# Variants of a nanobody designed against a cupin domain protein

The target is a cupin type-2 domain-containing protein.

Target sequence: MEGRPMPITDPGPKPHVFDIEKATTGNDTYRTVAWTGRYLQVTLMSIPVGESIGLEVHPETDQFLRLEAGKGRCVMGPSEKDLPFQEDVEDDWAIQVPAGTWHDVINTGDEPLKLYVVYAPVHHAQGIVQQTAEDAEQDEESGKDEPPAYSVQPGEGKPDQTA

Starting nanobody, numbered sequentially along the chain: DVQLVESGGGLVQPGGSLRLSCAASGFTFSDYILGWFRQAPGKEREFIGAIWKSTDVTFYAVSVKGRFTISRDNSKNTLYLQMNSLRPEDTAVYYCAATGANSRREEKYGYWGQGTLVTVSS

Predicted complex (target, then binder):
């Protein structure tokens, strides 16, 4: 099965296994959601040369990002205009973005930046595919990119905390 | 409302230096990718470099890397291009530009200055 890669298909909150490095480096879309559970979500991203993910904040979502190809610069801070955390990042590096932190990842290389992102809680629609950042923005504005009803959102179904 | 005005162009000898300024009004610099472009007579407009929104992340075209430096002063809403080791090939009209997109690609810039002429001649 070394021919054309199969499309990524998000089965929802079912057991699933895939080669995440090959899926991430082989992804040419701005975003493809690869797996959506009740509590976390895995997405694949490809950021073109000369672009960034976009400065944003998620008040109640932590993110884990792992770079699989390319070079970038990660910026983070307490506000849109105050981003004192700045680090160069490259292949095999990981980025942790705490909830409520303004952040961007800028492609500073000469090849597409390939990464996967783990959101907790779930942030995007199950299995959505967005070819460009413009498509992603349009999906968000139209309400097409919403977490599925089975996902646990802030203040809902909090896990048992007993030790 | 949004205006970009370049200044500081002029005649300079090869090997010399020049600093261009781009004064902005009608918007907050930190919301935009700010870029410098140039156009020599009879040639297509060429990307020189950019500085990324509220960060100090900069990009430079290979032709100017190591010789040109982009900076800004947010208190004055002014973008700068420091040009060192100038060559006759740097002769062009220089433009500043701004885009709210998350891309420094030329077609994404919605605001452009009128340009300032730089002539490098022996």
């Amino acid at each position: 099965m070394e021919g054309r890669p199969m499309p990524i298909t998000d089965p929802g909150p079912k057991p699933h296994v895939f080669d995440i490095e090959k899926a991430t480096t082989g992804n040419d879309t701005y975003r493809t959601v690869a797996w959506t559970g009740r509590y976390l979500q895995v997405t694949l991203m490809s950021i073109p040369v000369g672009e960034s993910i976009g400065l944003e904040v998620h008040p109640e979502t932590d993110q884990f990002l792992r770079l699989e190809a390319g070079k970038g610069r990660c910026v983070m801070g307490p506000s849109e205009k105050d981003l004192p955390f700045q680090e160069d990042v490259e292949d095999d590096w990981a980025i942790q973005v705490p909830a409520g932190t303004w952040h961007d990842v800028i492609n500073t290389g000469d090849e597409p930046l390939k990464l996967y992102v783990v959101y907790a809680p779930v942030h995007h629609a199950q299995g959505i595919v967005q070819q460009t950042a413009e498509d992603a923005e349009q999906d968000e504005e139209s309400g097409k990119d919403e977490p599925p009803a089975y996902s646990v959102q802030p203040g809902e179904g909090k896990p048992d905390q007993t030790a | 409302d949004v205006q970009l005005v370049e200044s500081g162009g002029g005649l300079v000898q090869p090997g010399g230096s020049l600093r261009l300024s781009c004064a902005a009004s009608g918007f907050t610099f930190s919301d935009y990718i700010l870029g410098w472009f140039r156009q020599a007579p009879g040639k297509e407009r060429e990307f020189i470099g950019a500085i990324w929104k509220s960060t100090d992340v900069t990009f430079y075209a290979v032709s100017v890397k190591g010789r040109f430096t982009i900076s800004r002063d947010n208190s004055k809403n002014t973008l700068y291009l420091q040009m060192n080791s100038l060559r006759p090939e740097d002769t062009a009209v220089y433009y500043c530009a701004a885009t709210g997109a998350n891309s420094r690609r030329e077609e994404k810039y919605g605001y452009w200055g009128q340009g300032t002429l730089v002539t490098v001649s022996s």

The structures, and whether each edit strengthens or weakens binding, are computed predictions that no measurement has confirmed.

## Threonine 55 to valine

The first mutant changes threonine 55 to valine in the binder's CDR2 and is predicted to bind far better than the starting design. Threonine packs against target Val75 alone, whereas valine also reaches Leu83 and Gln86. Replacing a hydroxyl with a methyl group probably suits this largely nonpolar patch, although binder Ser30 loses its hydrogen bond to target Lys81. This mutant becomes the baseline.

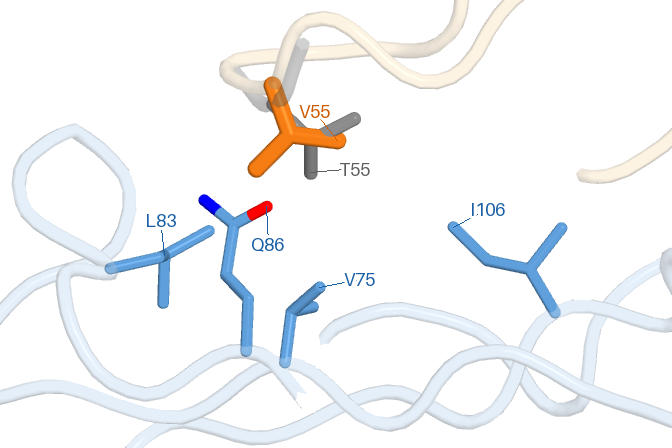
Threonine 55 to valine, with the old side chain in gray, the new one in orange, and target Val75, Leu83, Gln86 and Ile106 in blue. Here and below, any dashes link polar atoms that lie close in one sampled model; the discussion ignores those that don't recur across predictions.

## Tryptophan 52 to serine

Changing tryptophan 52 to serine in CDR2 makes predicted binding far worse. The indole ring lies against target Glu51, Ser52 and Ile106, a surface too broad for serine to cover. The mutant has no reliable modelled pose, so the baseline keeps tryptophan.

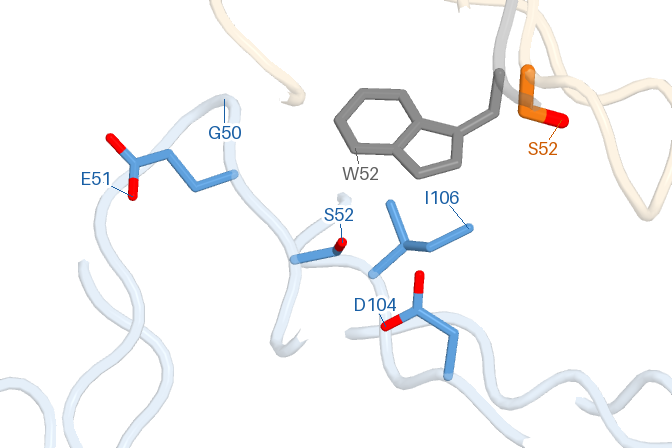
Tryptophan 52 to serine, overlaid on the baseline pose, near target Glu51, Ser52 and Ile106.

## Phenylalanine 59 to tyrosine

With the CDR2 edit phenylalanine 59 to tyrosine, the nanobody is predicted to bind far worse. Phenylalanine rests on target Ile106 and Thr108. The added hydroxyl may be hard to accommodate there, but the mutant's placement is too uncertain to tell.

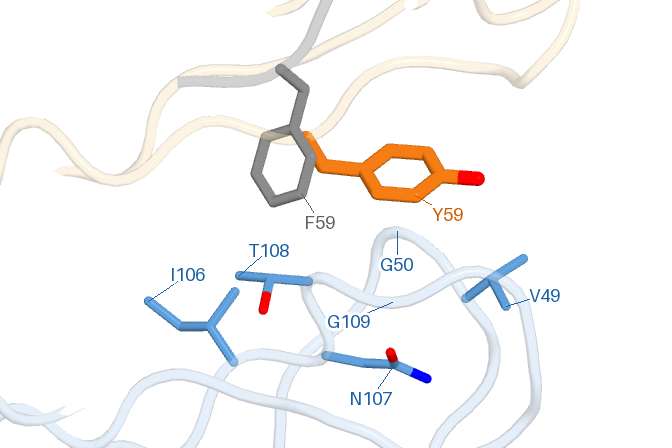
Phenylalanine 59 to tyrosine, with target Gly50, Ile106 and Thr108.

## Phenylalanine 59 to isoleucine

Editing phenylalanine 59 to isoleucine also gives far worse predicted binding. No dependable pose emerges to show what replaces the ring's contacts with target Ile106 and Thr108. Since isoleucine is nonpolar too, hydrophobicity alone seems insufficient at this position.

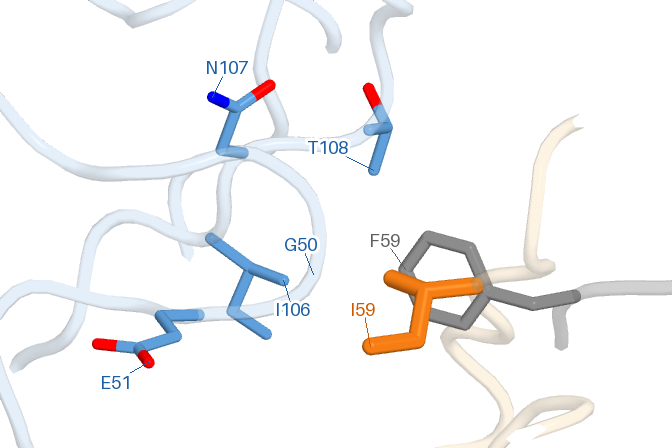
Phenylalanine 59 to isoleucine, beside target Ile106, Asn107 and Thr108.

## Serine 54 to phenylalanine

The mutant carrying serine 54 to phenylalanine in CDR2 is predicted to bind better. Serine's hydrogen bond to the backbone of target Glu80 gives way to ring packing against Leu55 and Glu80. Binder Trp52 gains contact with target Gly50, while binder Val55 loses target Gln86. The added nonpolar contact plausibly outweighs the lost hydrogen bond, and Phe54 joins Val55 in the baseline.

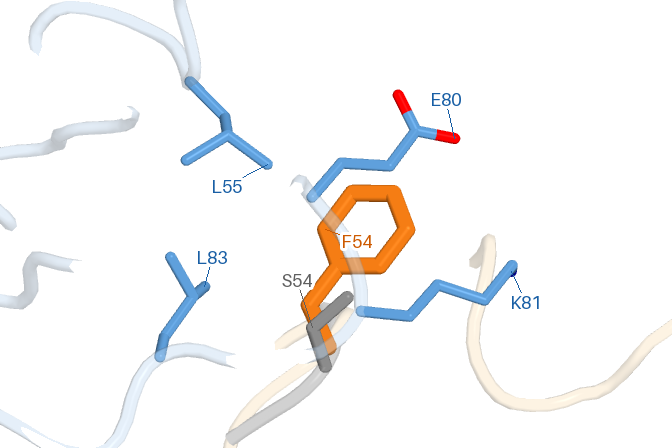
Serine 54 to phenylalanine, among target Leu55, Glu80, Lys81 and Leu83.

## Phenylalanine 59 to histidine

Changing phenylalanine 59 to histidine yields a mutant predicted to bind worse than the new baseline. Histidine retains the contact with target Thr108 but loses Ile106. Its smaller, more polar ring is probably a poorer partner for that aliphatic side chain.

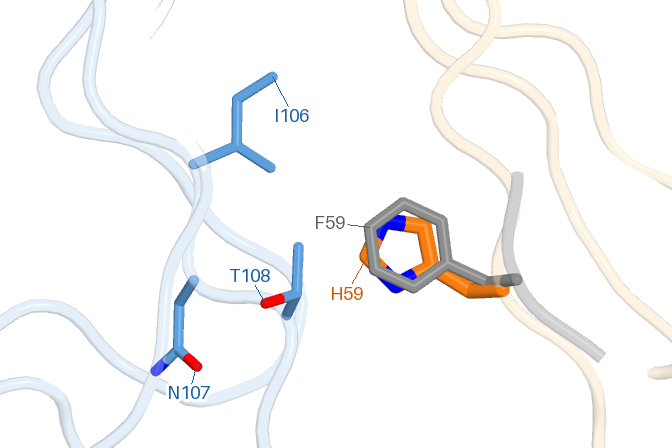
Phenylalanine 59 to histidine, with target Ile106, Asn107 and Thr108.

## Serine 103 to glutamine

In CDR3, serine 103 to glutamine makes predicted binding worse. Serine sits against target Glu51. Glutamine instead hydrogen bonds to target Tyr30 and the backbone of Ser52 and Ile53, and it packs against Ile53 and Gly54.

The pose shifts, bringing binder Val55 against target Gln86 and binder Phe59 against target Val49 and Gly50. However, two backbone-to-backbone hydrogen bonds disappear, from binder Asn102 to target Ser52 and from binder Arg104 to target Gly50. Asn102 also leaves target Gly54. The new contacts apparently do not compensate for the lost backbone pairing.

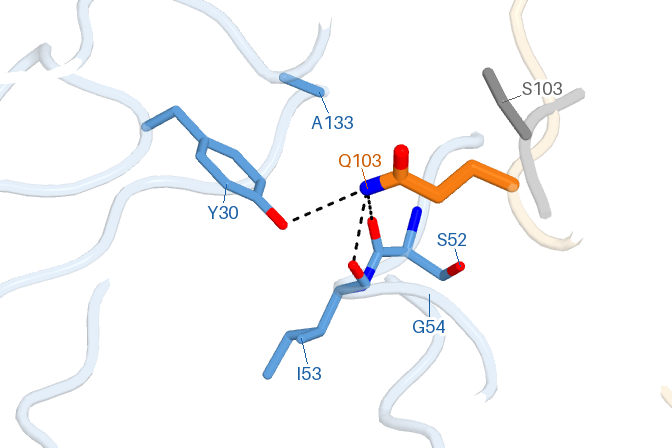
Serine 103 to glutamine, with the old binder overlaid on the new pose, near target Tyr30, Ser52, Ile53 and Gly54.

## Serine 103 to threonine

After the edit serine 103 to threonine, the nanobody is predicted to bind far worse. Threonine keeps the packing against target Glu51 and adds a hydrogen bond to the backbone of Gly50, so the contacts do not explain the result. Both replacements are larger than serine, which may mean that this position needs a small residue.

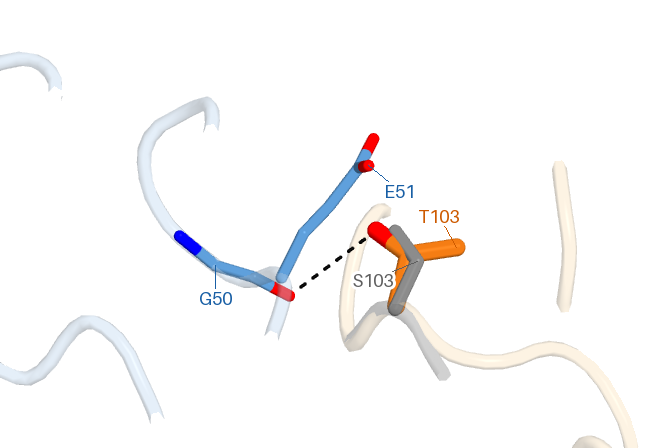
Serine 103 to threonine, next to target Gly50 and Glu51.

## Lysine 108 to arginine

The CDR3 edit lysine 108 to arginine gives a mutant predicted to bind far worse. Arginine preserves lysine's salt bridge with target Glu134 and also packs against it, while binder Phe59 gains target Val49 and Gly50. Binder Asn102 trades its backbone pairing with target Ser52 for another hydrogen bond to that backbone and loses target Gly54. Binder Ser103 loses target Glu51. Positive charge alone appears insufficient, perhaps because the bulkier group disturbs the loop.

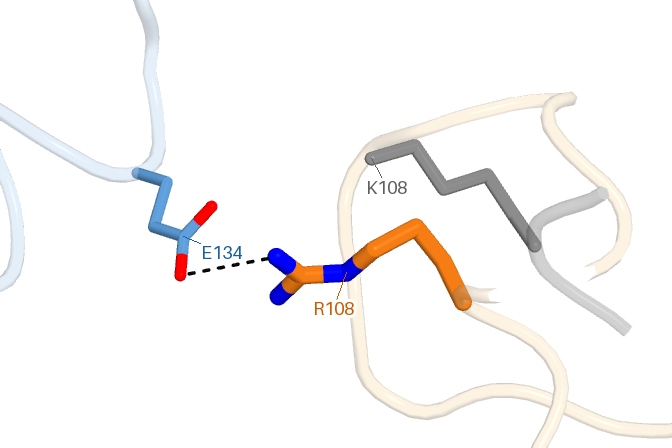
Lysine 108 to arginine, with target Glu134.

## Lysine 108 to tyrosine

Changing lysine 108 to tyrosine likewise leaves predicted binding far worse. The neutral ring touches target Glu134 but cannot form the salt bridge. Binder Phe59 again gains target Val49 and Gly50, and binder Ser103 again loses target Glu51. Both CDR3 backbone pairings break, although Asn102 makes a different hydrogen bond to the backbone of target Ser52. The missing charge and the altered loop contacts may both contribute.

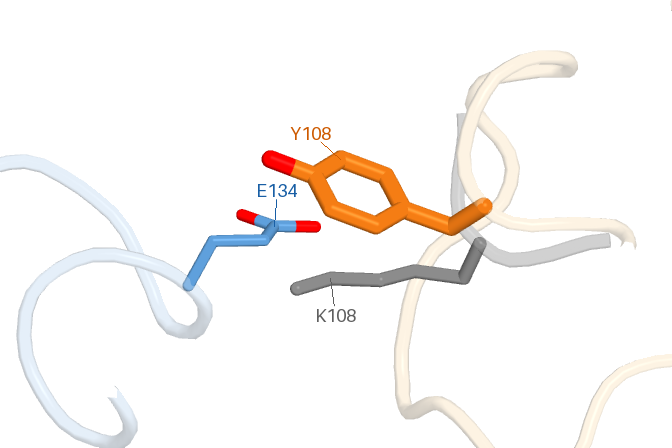
Lysine 108 to tyrosine, with the old binder overlaid on the new pose, beside target Glu134.

## Lysine 108 to isoleucine

The lysine 108 to isoleucine mutant is predicted to bind far worse. The short, nonpolar side chain gives up the salt bridge to target Glu134 and finds no lasting contact in its place. Binder Phe59 picks up target Val49 and Gly50, but binder Arg104 loses its backbone bond to Gly50. All three replacements cost CDR3 some backbone pairing, suggesting that lysine supplies charge while leaving the loop well seated. The baseline retains it.

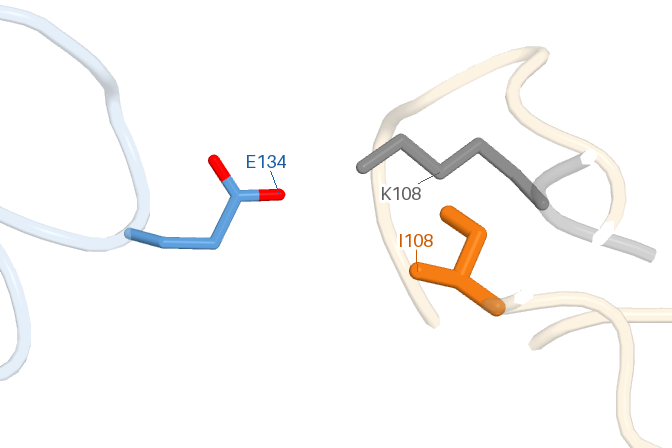
Lysine 108 to isoleucine, shown with target Glu134.

## Valine 55 to phenylalanine

Editing valine 55 to phenylalanine in CDR2 leads to far worse predicted binding. The ring keeps valine's contacts with target Val75 and Leu83 and adds Ile106, so no lost contact accounts for the outcome. Taken with the threonine comparison, this suggests a site that prefers a side chain both nonpolar and compact.

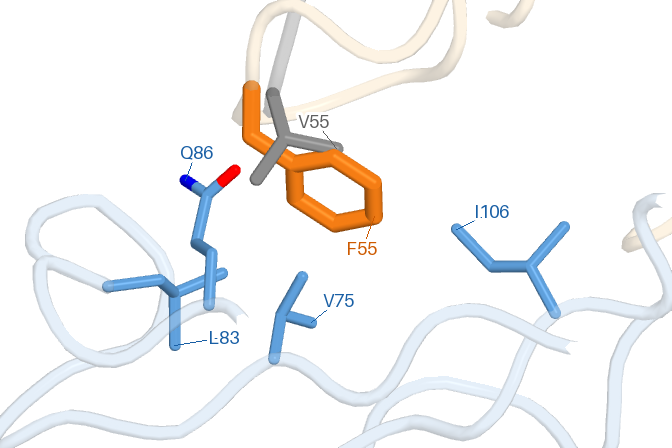
Valine 55 to phenylalanine, among target Val75, Leu83, Gln86 and Ile106.

## Tryptophan 52 to methionine

With tryptophan 52 to methionine, the nanobody is predicted to bind far worse. Tryptophan spans target Gly50, Glu51, Ser52 and Ile106, whereas methionine reaches only Ile106. Binder Arg104 gains a hydrogen bond to the backbone of target Asn107. A narrow, flexible chain seems unable to replace a broad ring that bridges the target's loop and strand.

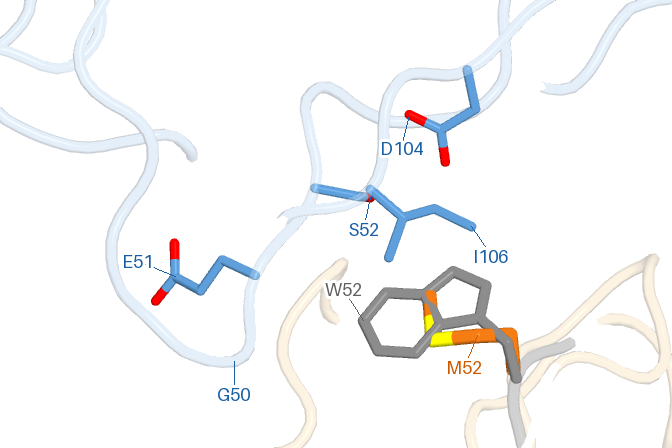
Tryptophan 52 to methionine, with target Gly50, Glu51, Ser52 and Ile106.

## Tryptophan 52 to serine, with Phe54 present

Tryptophan 52 to serine, now made on the baseline containing Phe54, is again predicted to bind far worse. The ring that covers target Gly50, Glu51, Ser52 and Ile106 is gone, and the mutant cannot be placed reliably. The packing added by binder Phe54 does not appear to make tryptophan dispensable.

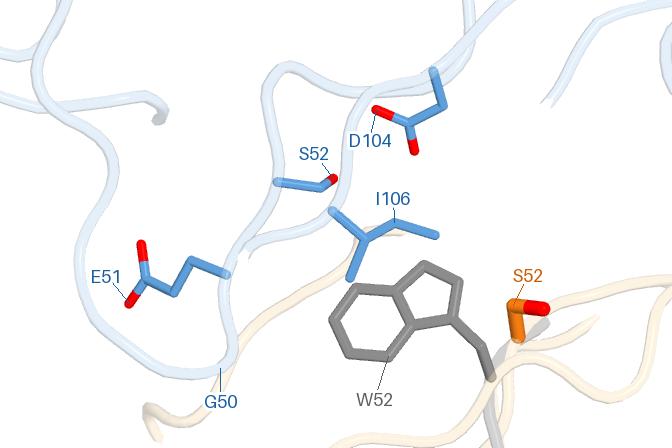
Tryptophan 52 to serine, beside target Gly50, Glu51, Ser52 and Ile106.

## Arginine 104 to isoleucine

Changing arginine 104 to isoleucine in CDR3 produces a mutant predicted to bind better. Both residues pack against target Gly50 and pair with it backbone to backbone. Binder Phe59 gains contact with Gly50, and binder Asn102 loses target Gly54. These small differences leave the cause open, though a less flexible, nonpolar side chain may sit more favorably against glycine. Ile104 enters the baseline.

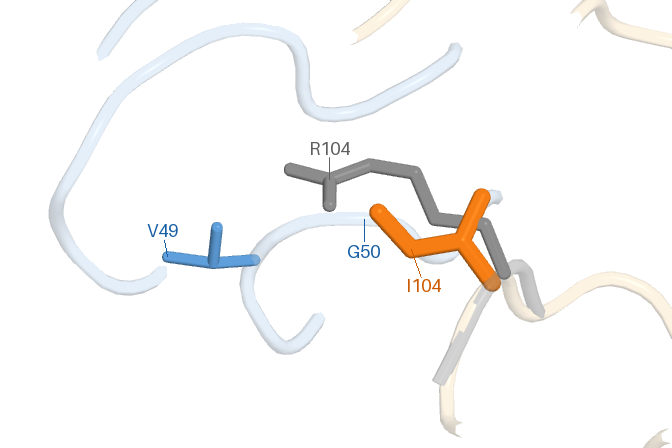
Arginine 104 to isoleucine, near target Val49 and Gly50.

## Isoleucine 104 to asparagine

The isoleucine 104 to asparagine mutant is predicted to bind worse. The backbone hydrogen bond to target Gly50 survives, but the packing that both isoleucine and arginine provide is lost. A short, polar side chain probably covers this surface less well, and Ile104 stays.

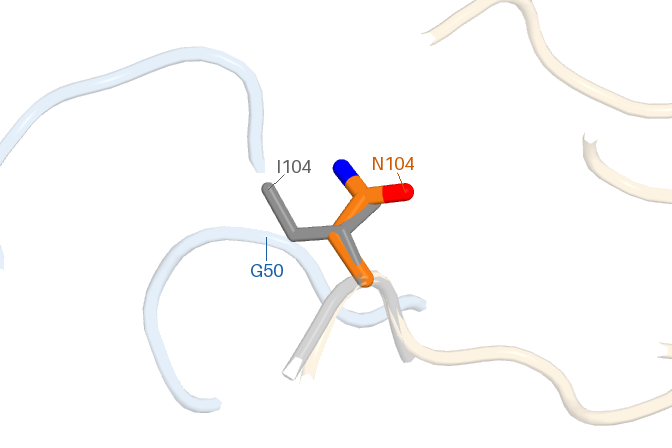
Isoleucine 104 to asparagine, with target Gly50.

## Valine 55, phenylalanine 54 and isoleucine 104 together

The best design of the series combines threonine 55 to valine, serine 54 to phenylalanine and arginine 104 to isoleucine. It is predicted to bind far better than the starting nanobody, and its interface is modelled with confidence.

Final sequence: DVQLVESGGGLVQPGGSLRLSCAASGFTFSDYILGWFRQAPGKEREFIGAIWKFVDVTFYAVSVKGRFTISRDNSKNTLYLQMNSLRPEDTAVYYCAATGANSIREEKYGYWGQGTLVTVSS

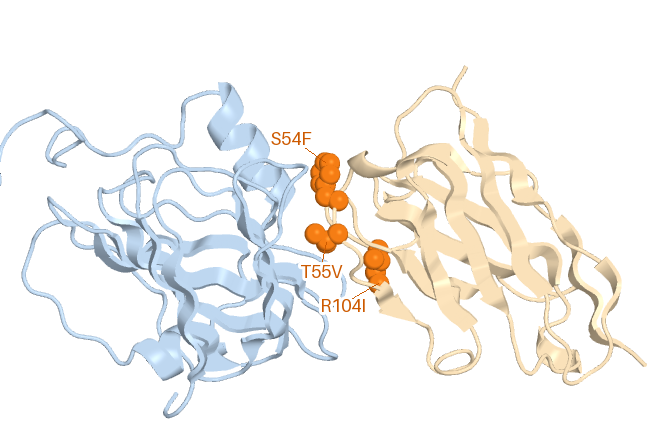
The whole final complex, with the target in pale blue, the binder in pale orange and the side chains that differ from the start as orange spheres.

## What the predictions favor against this target

In CDR2, the predictions favor nonpolar side chains of particular shapes. Binder Trp52 supplies a broad ring across target Gly50 to Ser52 and Ile106, and binder Phe59 an unsubstituted ring against target Gly50, Ile106 and Thr108. Position 54 prefers phenylalanine to serine, meeting target Leu55, Glu80 and Lys81 in the final model. Position 55 suits a compact valine against target Val75, Leu83 and Gln86. Binder Val57 contacts target Arg73 and Ile106, but no mutant tests it.

In CDR3, they favor backbone pairing of binder Asn102 with target Ser52 and of binder residue 104 with target Gly50, where isoleucine is the best side chain tried. A small serine at 103 hydrogen bonds to target Glu51, which also forms a salt bridge with the binder's untested Arg105. Lysine at 108 is the preferred partner for target Glu134.

The predictions argue against shrinking binder Trp52, making position 59 more polar or aliphatic, enlarging Val55 or Ser103, placing asparagine at 104, and replacing Lys108, even with arginine. Extra contacts alone are a poor guide, particularly when they come at the cost of the CDR3 backbone pairing.